Engineer: The target is heme oxygenase from Flavobacteriaceae: MEMLNSIREETKELHANIEKYNIANKIMDHSIKLEEYKLLLFQNYMAYKAAESEIKKFLPDYSTDKTDRLTQDLENLGITDLNFKLDFICENEAEAIGAAYVVEGSAMGGMLIGKEVKNCKSLSTLPSQFFFNGERSGMAGWNDYLKFMRSRNFSEQEISIATSKAKDTFLLFKEAFNLQLSDC

The starting minibinder is: GDDDLEDILAKISDLLEFLIDDGDDDGDDDDDDDDDYDKLFDLIDRVESSNDDDIREQFLEILSKFFWVIV

Computed backbone of the complex, before any changes:
């Protein structure tokens, strides 16, 4: 799995640096406030929407399920002005593969955060969550991604292109983590 | 017991390395992968139901080698 190994190794430091600024850390230590949770959902929505719409252009069987689930959660919390867009472009299939690594590789962490939501007192009045729900069915996209990767051989150029776009996708999430709800 | 939890962490690490390393390149991995993911998530549930902070921290370190968290 040269593709997966290249992306993982070349992005792990960038991933670790960006994760330090993620509000979701407050879910793990149970300190998050409801307005911070709403902001977290909005930030994730903006990044996933930008990435998933581009991935689907080149991977036609790809599901935009994270965008859909985040849309439902935001609407259920009264956040409905969702027309703002972050700039993110895939030019070919190899770039979409790199972006999909980032989008689908977040599923385990998302599941773990979802399991902790119920332990946050400030979130005790939330309706059922579609995105942070702690369900292992959220791993289905990652499983499909790995099966796709195992089914193909990739050139060194495709691996380089995918790795570069994976870095861009982590930077997309970094940009999203700077958004505020008033920016809408 | 506590000894069982550390054994579970080792099994989690082994399963993750197997599932991600794609060690059965010439094998049939369609149905077997689903069973291995079920085993993985059952082991994760057992770790997460524990009250041991050290075990939980070790678990998160194992995950960080293979996955990333946009949380």
């Amino acid at each position: 799995m040269e593709m997966l190994n290249s992306i993982r190794e070349e992005t792990k430091e960038l991933h670790a640096n960006i994760e330090k600024y993620n509000i979701a850390n407050k879910i793990m230590d149970h300190s998050i406030k409801l307005e911070e949770y709403k902001l977290l959902l909005f930030q994730n929505y903006m990044a996933y929407k930008a990435a998933e719409s581009e991935i689907k252009k080149f991977l036609p069987d790809y599901s935009t399920d994270k965008t859909d689930r985040l849309t439902q959660d935001l609407e259920n919390l009264g956040i409905t002005d969702l027309n703002f867009k972050l700039d993110f472009i895939c030019e070919n299939e190899a770039e979409a593969i790199g972006a999909a690594y980032v989008v689908e590789g977040s599923a385990m962490g998302g599941m773990l955060i979802g399991k902790e939501v119920k332990n946050c007192k400030s979130l005790s009045t939330l309706p059922s969550q579609f995105f942070f729900n702690g369900e292992r069915s959220g791993m289905a996209g990652w499983n499909d991604y790995l099966k796709f990767m195992r089914s193909r051989n990739f050139s060194e150029q495709e691996i380089s292109i995918a790795t570069s776009k994976a870095k861009d996708t982590f930077l997309l999430f970094k940009e999203a983590f700077n958004l505020q709800l008033s920016d809408c | 017991g506590d000894d069982d939890l550390e054994d579970i962490l080792a099994k989690i690490s082994d399963l993750l390395e197997f599932l991600i390393d794609d060690g059965d390149d010439d094998g049939d991995d369609d149905d077997d992968d689903d069973d291995d993911y079920d085993k993985l998530f059952d082991l994760i549930d057992r770790v997460e139901s524990s009250n041991d902070d050290d075990i939980r921290e070790q678990f998160l370190e194992i995950l960080s080698k293979f996955f990333w968290v946009i949380v």

Analyst: Every structure and binding effect here is computed, not measured.

Engineer: Would Phe41Tyr in the binder be expected to raise or lower binding?

Analyst: Raise it, most likely. The starting design has no reliable modelled placement, whereas Tyr41, in helix 2, lies against target Arg136 and Met139 and hydrogen-bonds to Asn143. The added hydroxyl may help anchor the helix. This mutant becomes the parent.

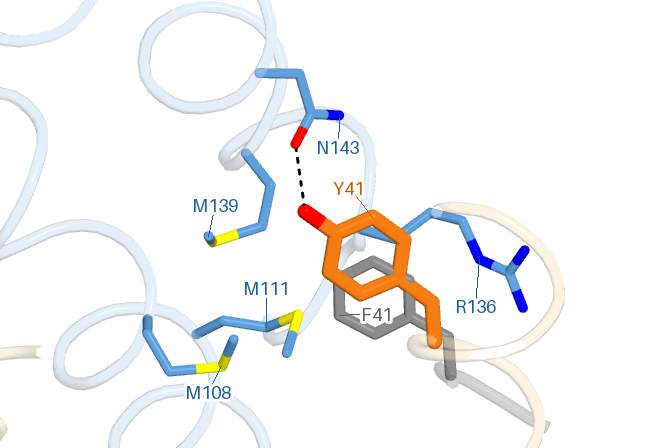
Phe41Tyr near target Arg136, Met139 and Asn143, with the old side chain gray, the new one orange and target residues blue. Only one of the repeated predictions is pictured each time, with dashes for its possible hydrogen bonds; a bond that most other predictions lack is treated as absent in the text.

Engineer: Tell me whether Asp38Asn, Leu60Met and Val69Ile together affect binding.

Analyst: They don't appear to, in the predictions. Asn38 forfeits the salt bridge to target Arg136, and Ile69 keeps a backbone hydrogen bond to target Glu19 but not His15. Meanwhile Met60 sits more snugly against target Leu112, and binder Tyr37 reaches target Lys147. Gains may offset losses, and the parent stays.

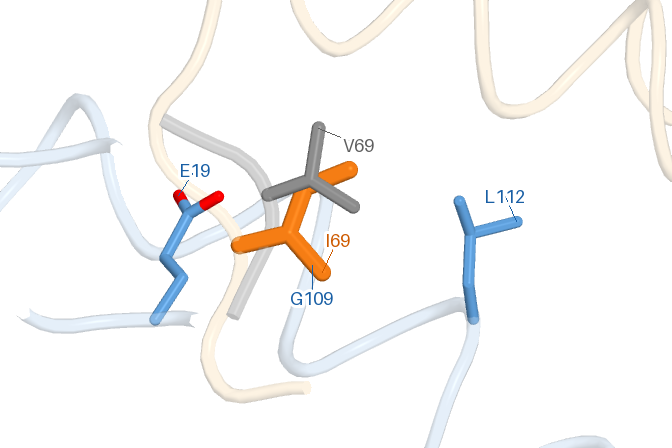
Val69Ile with target Glu19, Gly109 and Leu112.

Engineer: Any binding penalty from Asp25Ala?

Analyst: None predicted, and no bonus either. Neither side chain at this loop position touches the target consistently, which probably explains why the charge is dispensable. Asp25 stays.

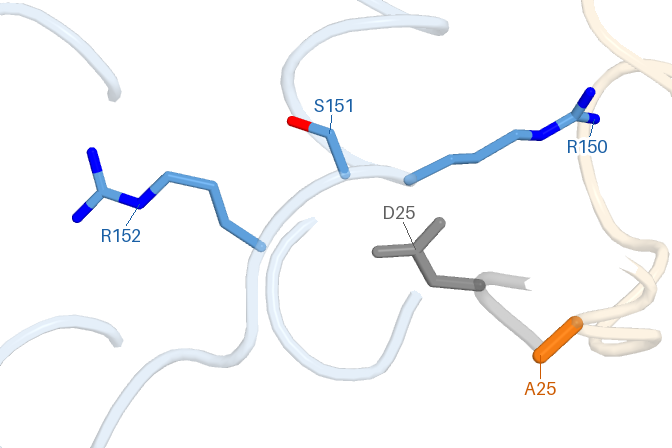
Asp25Ala with target Arg150, Ser151 and Arg152.

Engineer: What's the verdict on Leu19Asn, Asp22Glu and Phe59Leu?

Analyst: No real change in predicted binding. Position 19 bonds to target Arg150 through its backbone, which either residue can do. Glu22 drops a faint contact with target Met1, and binder Val69 loses its bond to target Glu19. The smaller Leu59 leaves target Leu112, but binder Leu63 steps in, perhaps compensating. None of the three is kept.

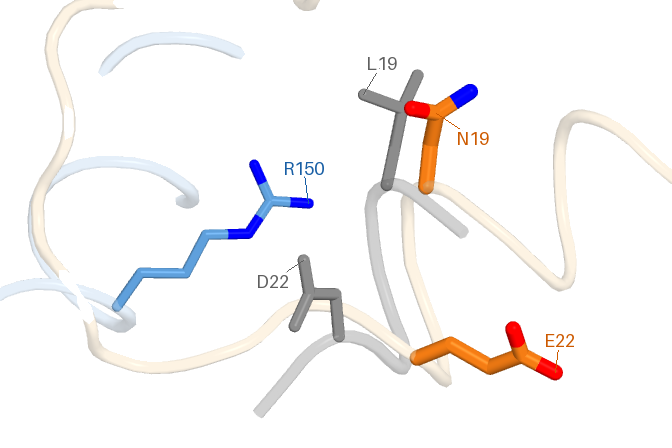
Leu19Asn and Asp22Glu with target Arg150.

Engineer: Do Asp33Lys, Tyr37Lys and Phe67Tyr make this a weaker binder?

Analyst: Yes, weaker by prediction, with no dependable placement left. In the parent, Asp33 pairs with target Arg150, Tyr37 rests on target Asn143 and Leu146, and Phe67 on target Met108 and Trp142. Lysines may be repelled by this basic patch, and a hydroxyl may suit Phe67's greasy surroundings poorly. The blame can't be divided, and all three are discarded.

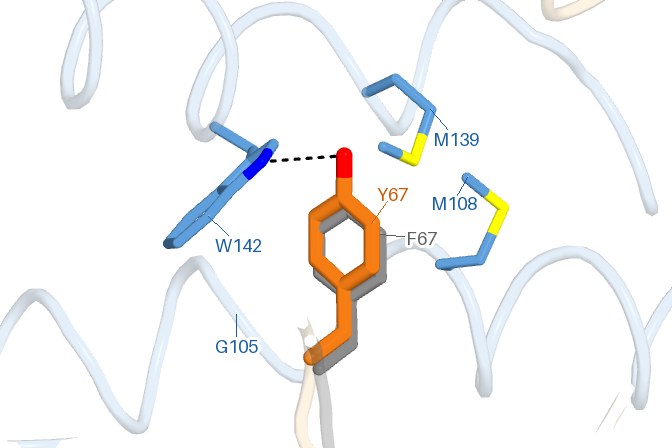
Phe67Tyr with target Gly105, Met108, Met139 and Trp142.

Engineer: Predict the effect of Ile70Arg on complex formation.

Analyst: It is predicted to be unaffected. In the binder's tail, Ile70 leans on target Asn22; arginine instead reaches Glu19 and Met28 and hydrogen-bonds to Asn25. Binder Val69 loses its backbone bond to target Glu19, possibly cancelling the gain. The parent stands.

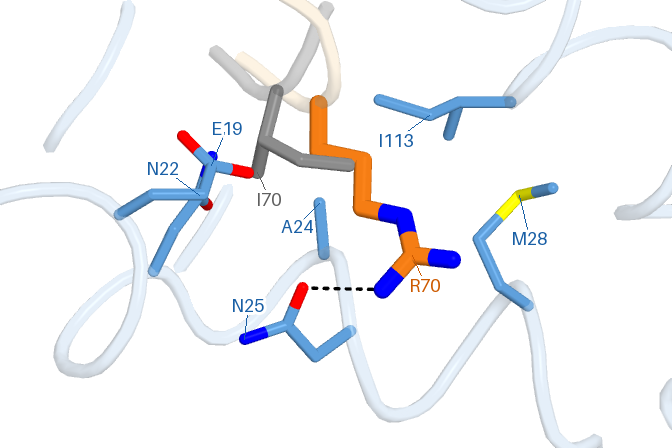
Ile70Arg with target Glu19, Asn22, Asn25 and Met28.

Engineer: Should Gly23Asp raise or lower binding?

Analyst: Neither; it would likely leave binding unchanged. The loop glycine makes no lasting contact, while aspartate touches target Met1 and hydrogen-bonds to its backbone. A bond to a presumably mobile chain end may be worth little. Gly23 stays.

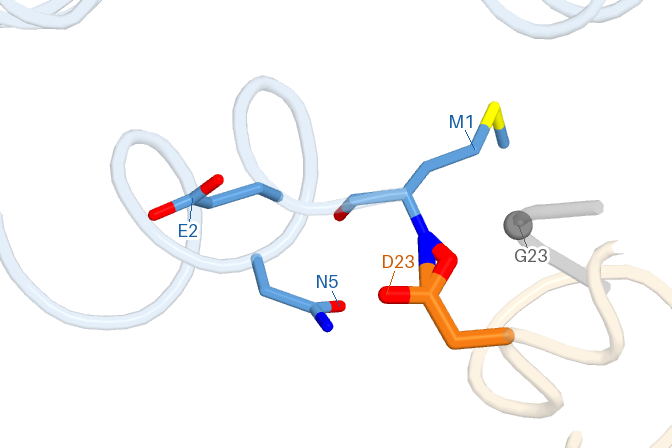
Gly23Asp with target Met1, Glu2 and Asn5.

Engineer: Does Val71Gln affect binding?

Analyst: It seems to: predicted binding improves. At the binder's tip, Val71 contacts target Phe132 and makes a backbone hydrogen bond to Asn22; glutamine only brushes Asn22 and Ala24. Binder Trp68 gains target Glu19 and leaves Gly105, and binder Leu63 leaves target Met108. These contacts don't explain the improvement, but this is the new parent.

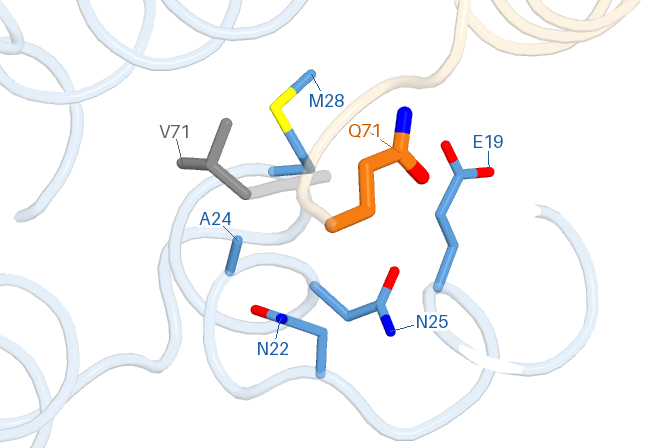
Val71Gln, with the old binder laid onto the new pose, near target Glu19, Asn22 and Ala24.

Engineer: Is there a penalty for Val69Lys?

Analyst: Yes, a penalty is predicted. Lysine keeps the backbone bond to target Glu19 and trades valine's contact with Gly109 for Glu19, Ile113 and a hydrogen bond to Asn25. Neighbouring binder Trp68 shifts from target Glu19 and Phe173 to Tyr101 and Gly105. The long, charged side chain may unsettle the tail despite its added contacts. Val69 stays.

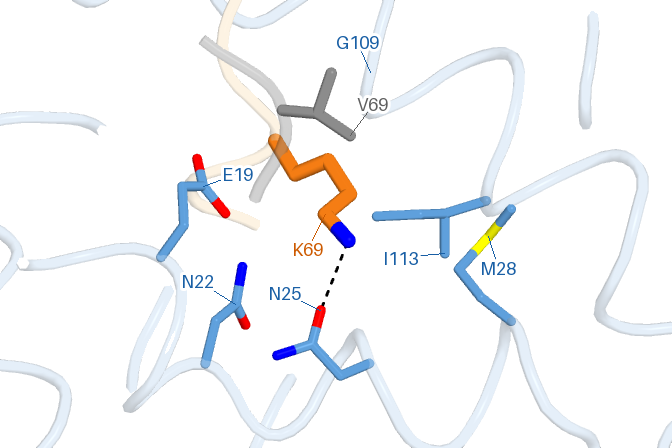
Val69Lys with target Glu19, Asn25, Gly109 and Ile113.

Engineer: And the verdict on Asp30Glu, Leu63Val and Ile70Val?

Analyst: Favorable: stronger predicted binding. Glu30 loosens against target Lys147, and Val63 only grazes target Met108 and Leu112. Val70, however, extends isoleucine's contact with target Asn22 to Glu19, Ala24 and Asn25, adding a backbone bond to Glu19. Binder Tyr41 also gains target Met111. The tail may seat better, though no mutation is isolated. All three carry forward.

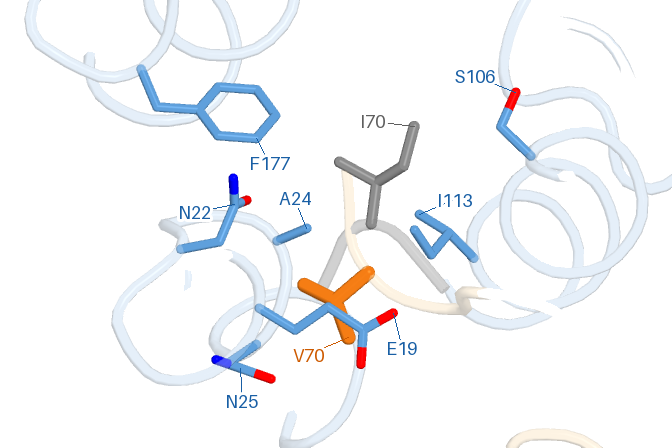
Ile70Val with target Glu19, Asn22, Ala24 and Asn25.

Engineer: I was wondering whether Ile20Val weakens binding.

Analyst: It does, according to the model. Both helix 1 residues only skim target Leu4, Arg8 and Arg150, with valine swapping Leu146 for Trp142. Farther away, binder Tyr41 loses target Met111, and Val70 loses target Ala24 and its bond to Glu19, although the tail gains target Phe132 and Phe177. The shorter side chain may shift the binder's seating. Ile20 stays.

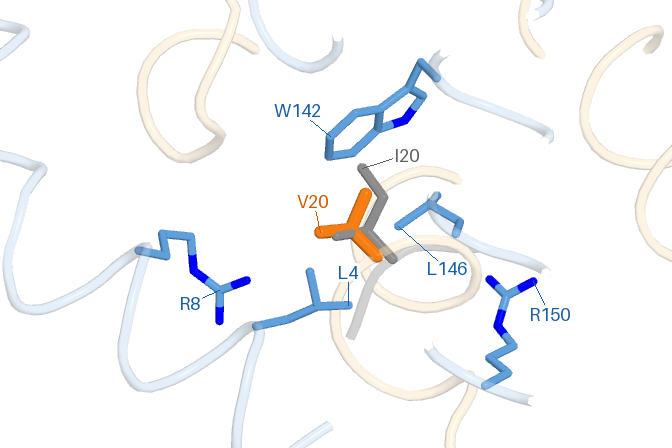
Ile20Val with target Leu4, Arg8, Trp142, Leu146 and Arg150.

Engineer: What does Val70Phe predict for complex formation?

Analyst: No appreciable change is expected. The ring keeps target Glu19 and Asn25 and adds Met28, but gives up Asn22, Ala24 and the backbone bond. As with arginine, this position seems to accept bulk without rewarding it. The parent keeps valine.

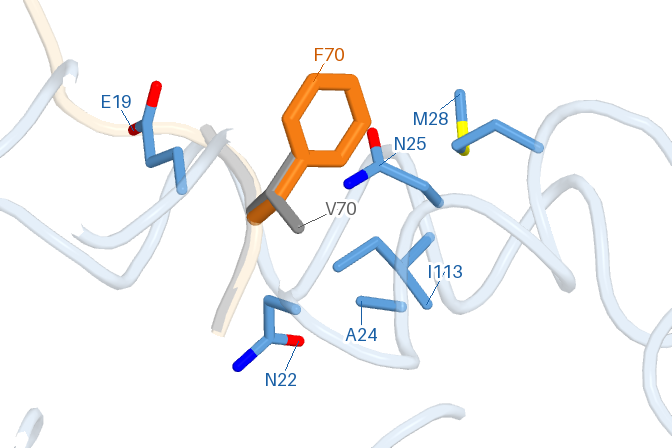
Val70Phe with target Glu19, Asn22, Ala24, Asn25 and Met28.

Engineer: Would you expect Glu48Met to raise or lower binding?

Analyst: Raise it, most likely. Glu48, in helix 2, touches target Lys115 but sits near the like-charged Glu116. Methionine lies against both and reaches target Leu112, so it plausibly replaces repulsion with nonpolar packing. This becomes the parent.

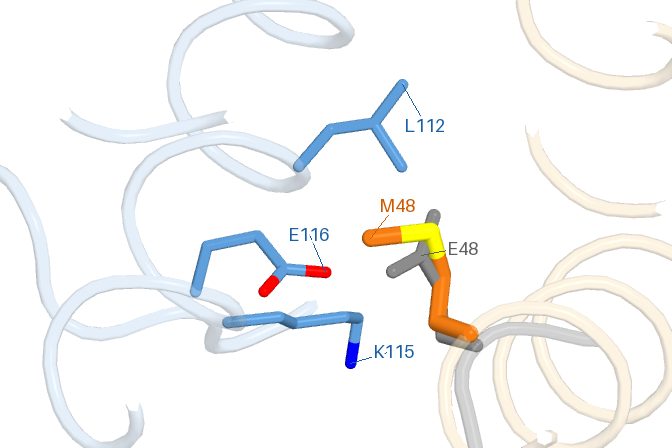
Glu48Met with target Leu112, Lys115 and Glu116.

Engineer: Tell me whether Val69Lys affects binding in this parent.

Analyst: It seems to: predicted binding weakens. Lysine retains the backbone bond to target Glu19, packs against it and adds a backbone bond to His15. But binder Val70 loses its own bond and packing with target Glu19, and its contact with Asn22. Both times lysine disturbs a neighbour, which may be the cost. Valine remains.

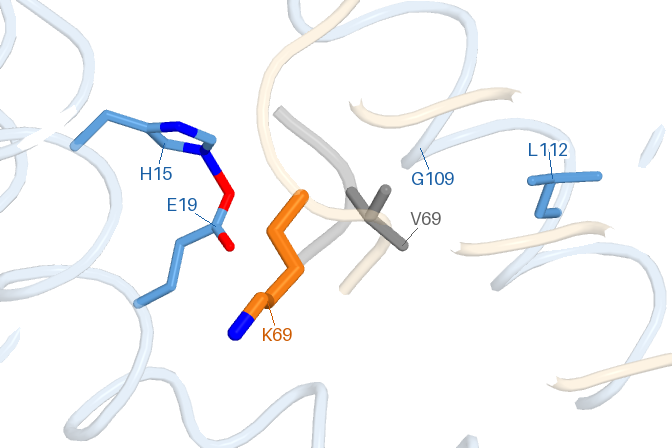
Val69Lys with target His15, Glu19, Gly109 and Leu112.

Engineer: Any penalty from Asp33Ile, Asp38Glu and Gln71Phe?

Analyst: None; the prediction is a bonus. Asp33 has no stable contact in this parent, whereas isoleucine lies along target Lys147 and Arg150, whose side chains have nonpolar stems. Glu38 preserves the salt bridge to target Arg136. Phe71 exchanges glutamine's hydrogen bonds with target Asn44 and Ser106 for a largely hydrophobic berth among Val102, Ser106, Phe173 and Phe177.

Elsewhere, binder Ile20, Glu30 and Tyr37 gain contacts with target Arg8, Lys147 and Trp142 respectively, while binder Tyr41 loses target Met111 and Trp68 its bond to target Val102. Added nonpolar burial may explain the gain, but the credit is shared. All three are kept.

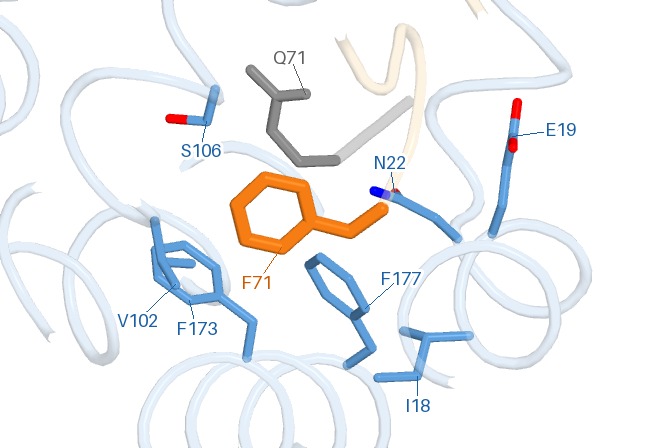
Gln71Phe with target Val102, Ser106, Phe173 and Phe177.

Engineer: Which design is best overall?

Analyst: That last mutant, which has a confidently modelled interface and is predicted to bind far better than the start: GDDDLEDILAKISDLLEFLIDDGDDDGDDEDDIDDDYEKLYDLIDRVMSSNDDDIREQFLEIVSKFFWVVF

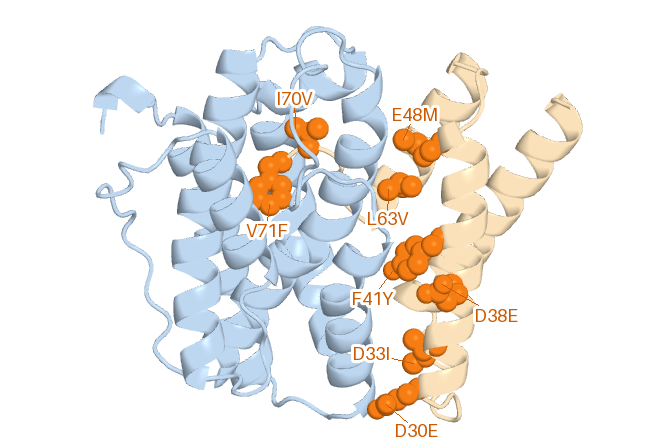
The final complex, with the target pale blue, the binder pale orange and side chains that differ from the start as orange spheres.

Engineer: What does this target want from a binder?

Analyst: The predictions favor acidic residues facing its basic ones: binder Asp21 at target Arg8, Asp34 at Lys147, and Glu38, Asp42 and Asp45 around Arg136. Between them, binder Tyr37 and Tyr41 combine packing with hydrogen bonds to target Trp142 and Asn143, and nonpolar Ile20 and Ile33 cover target arginine and lysine side chains. Near target Leu112 and Glu116, they favor nonpolar Met48 and Phe59, with binder Arg56 supplying the opposite charge.

In the binder's tail, the best design has aromatics at 67, 68 and 71, against target Met108 and Trp142, Tyr101 and Phe170, and Phe173 and Phe177 respectively, with compact valines at 69 and 70.

The predictions argue against lysine at binder position 69, shortening Ile20, an acid at 48, and the combination of Lys33, Lys37 and Tyr67. Extra bulk at 70 and the loop changes at 23 and 25 bring no predicted benefit.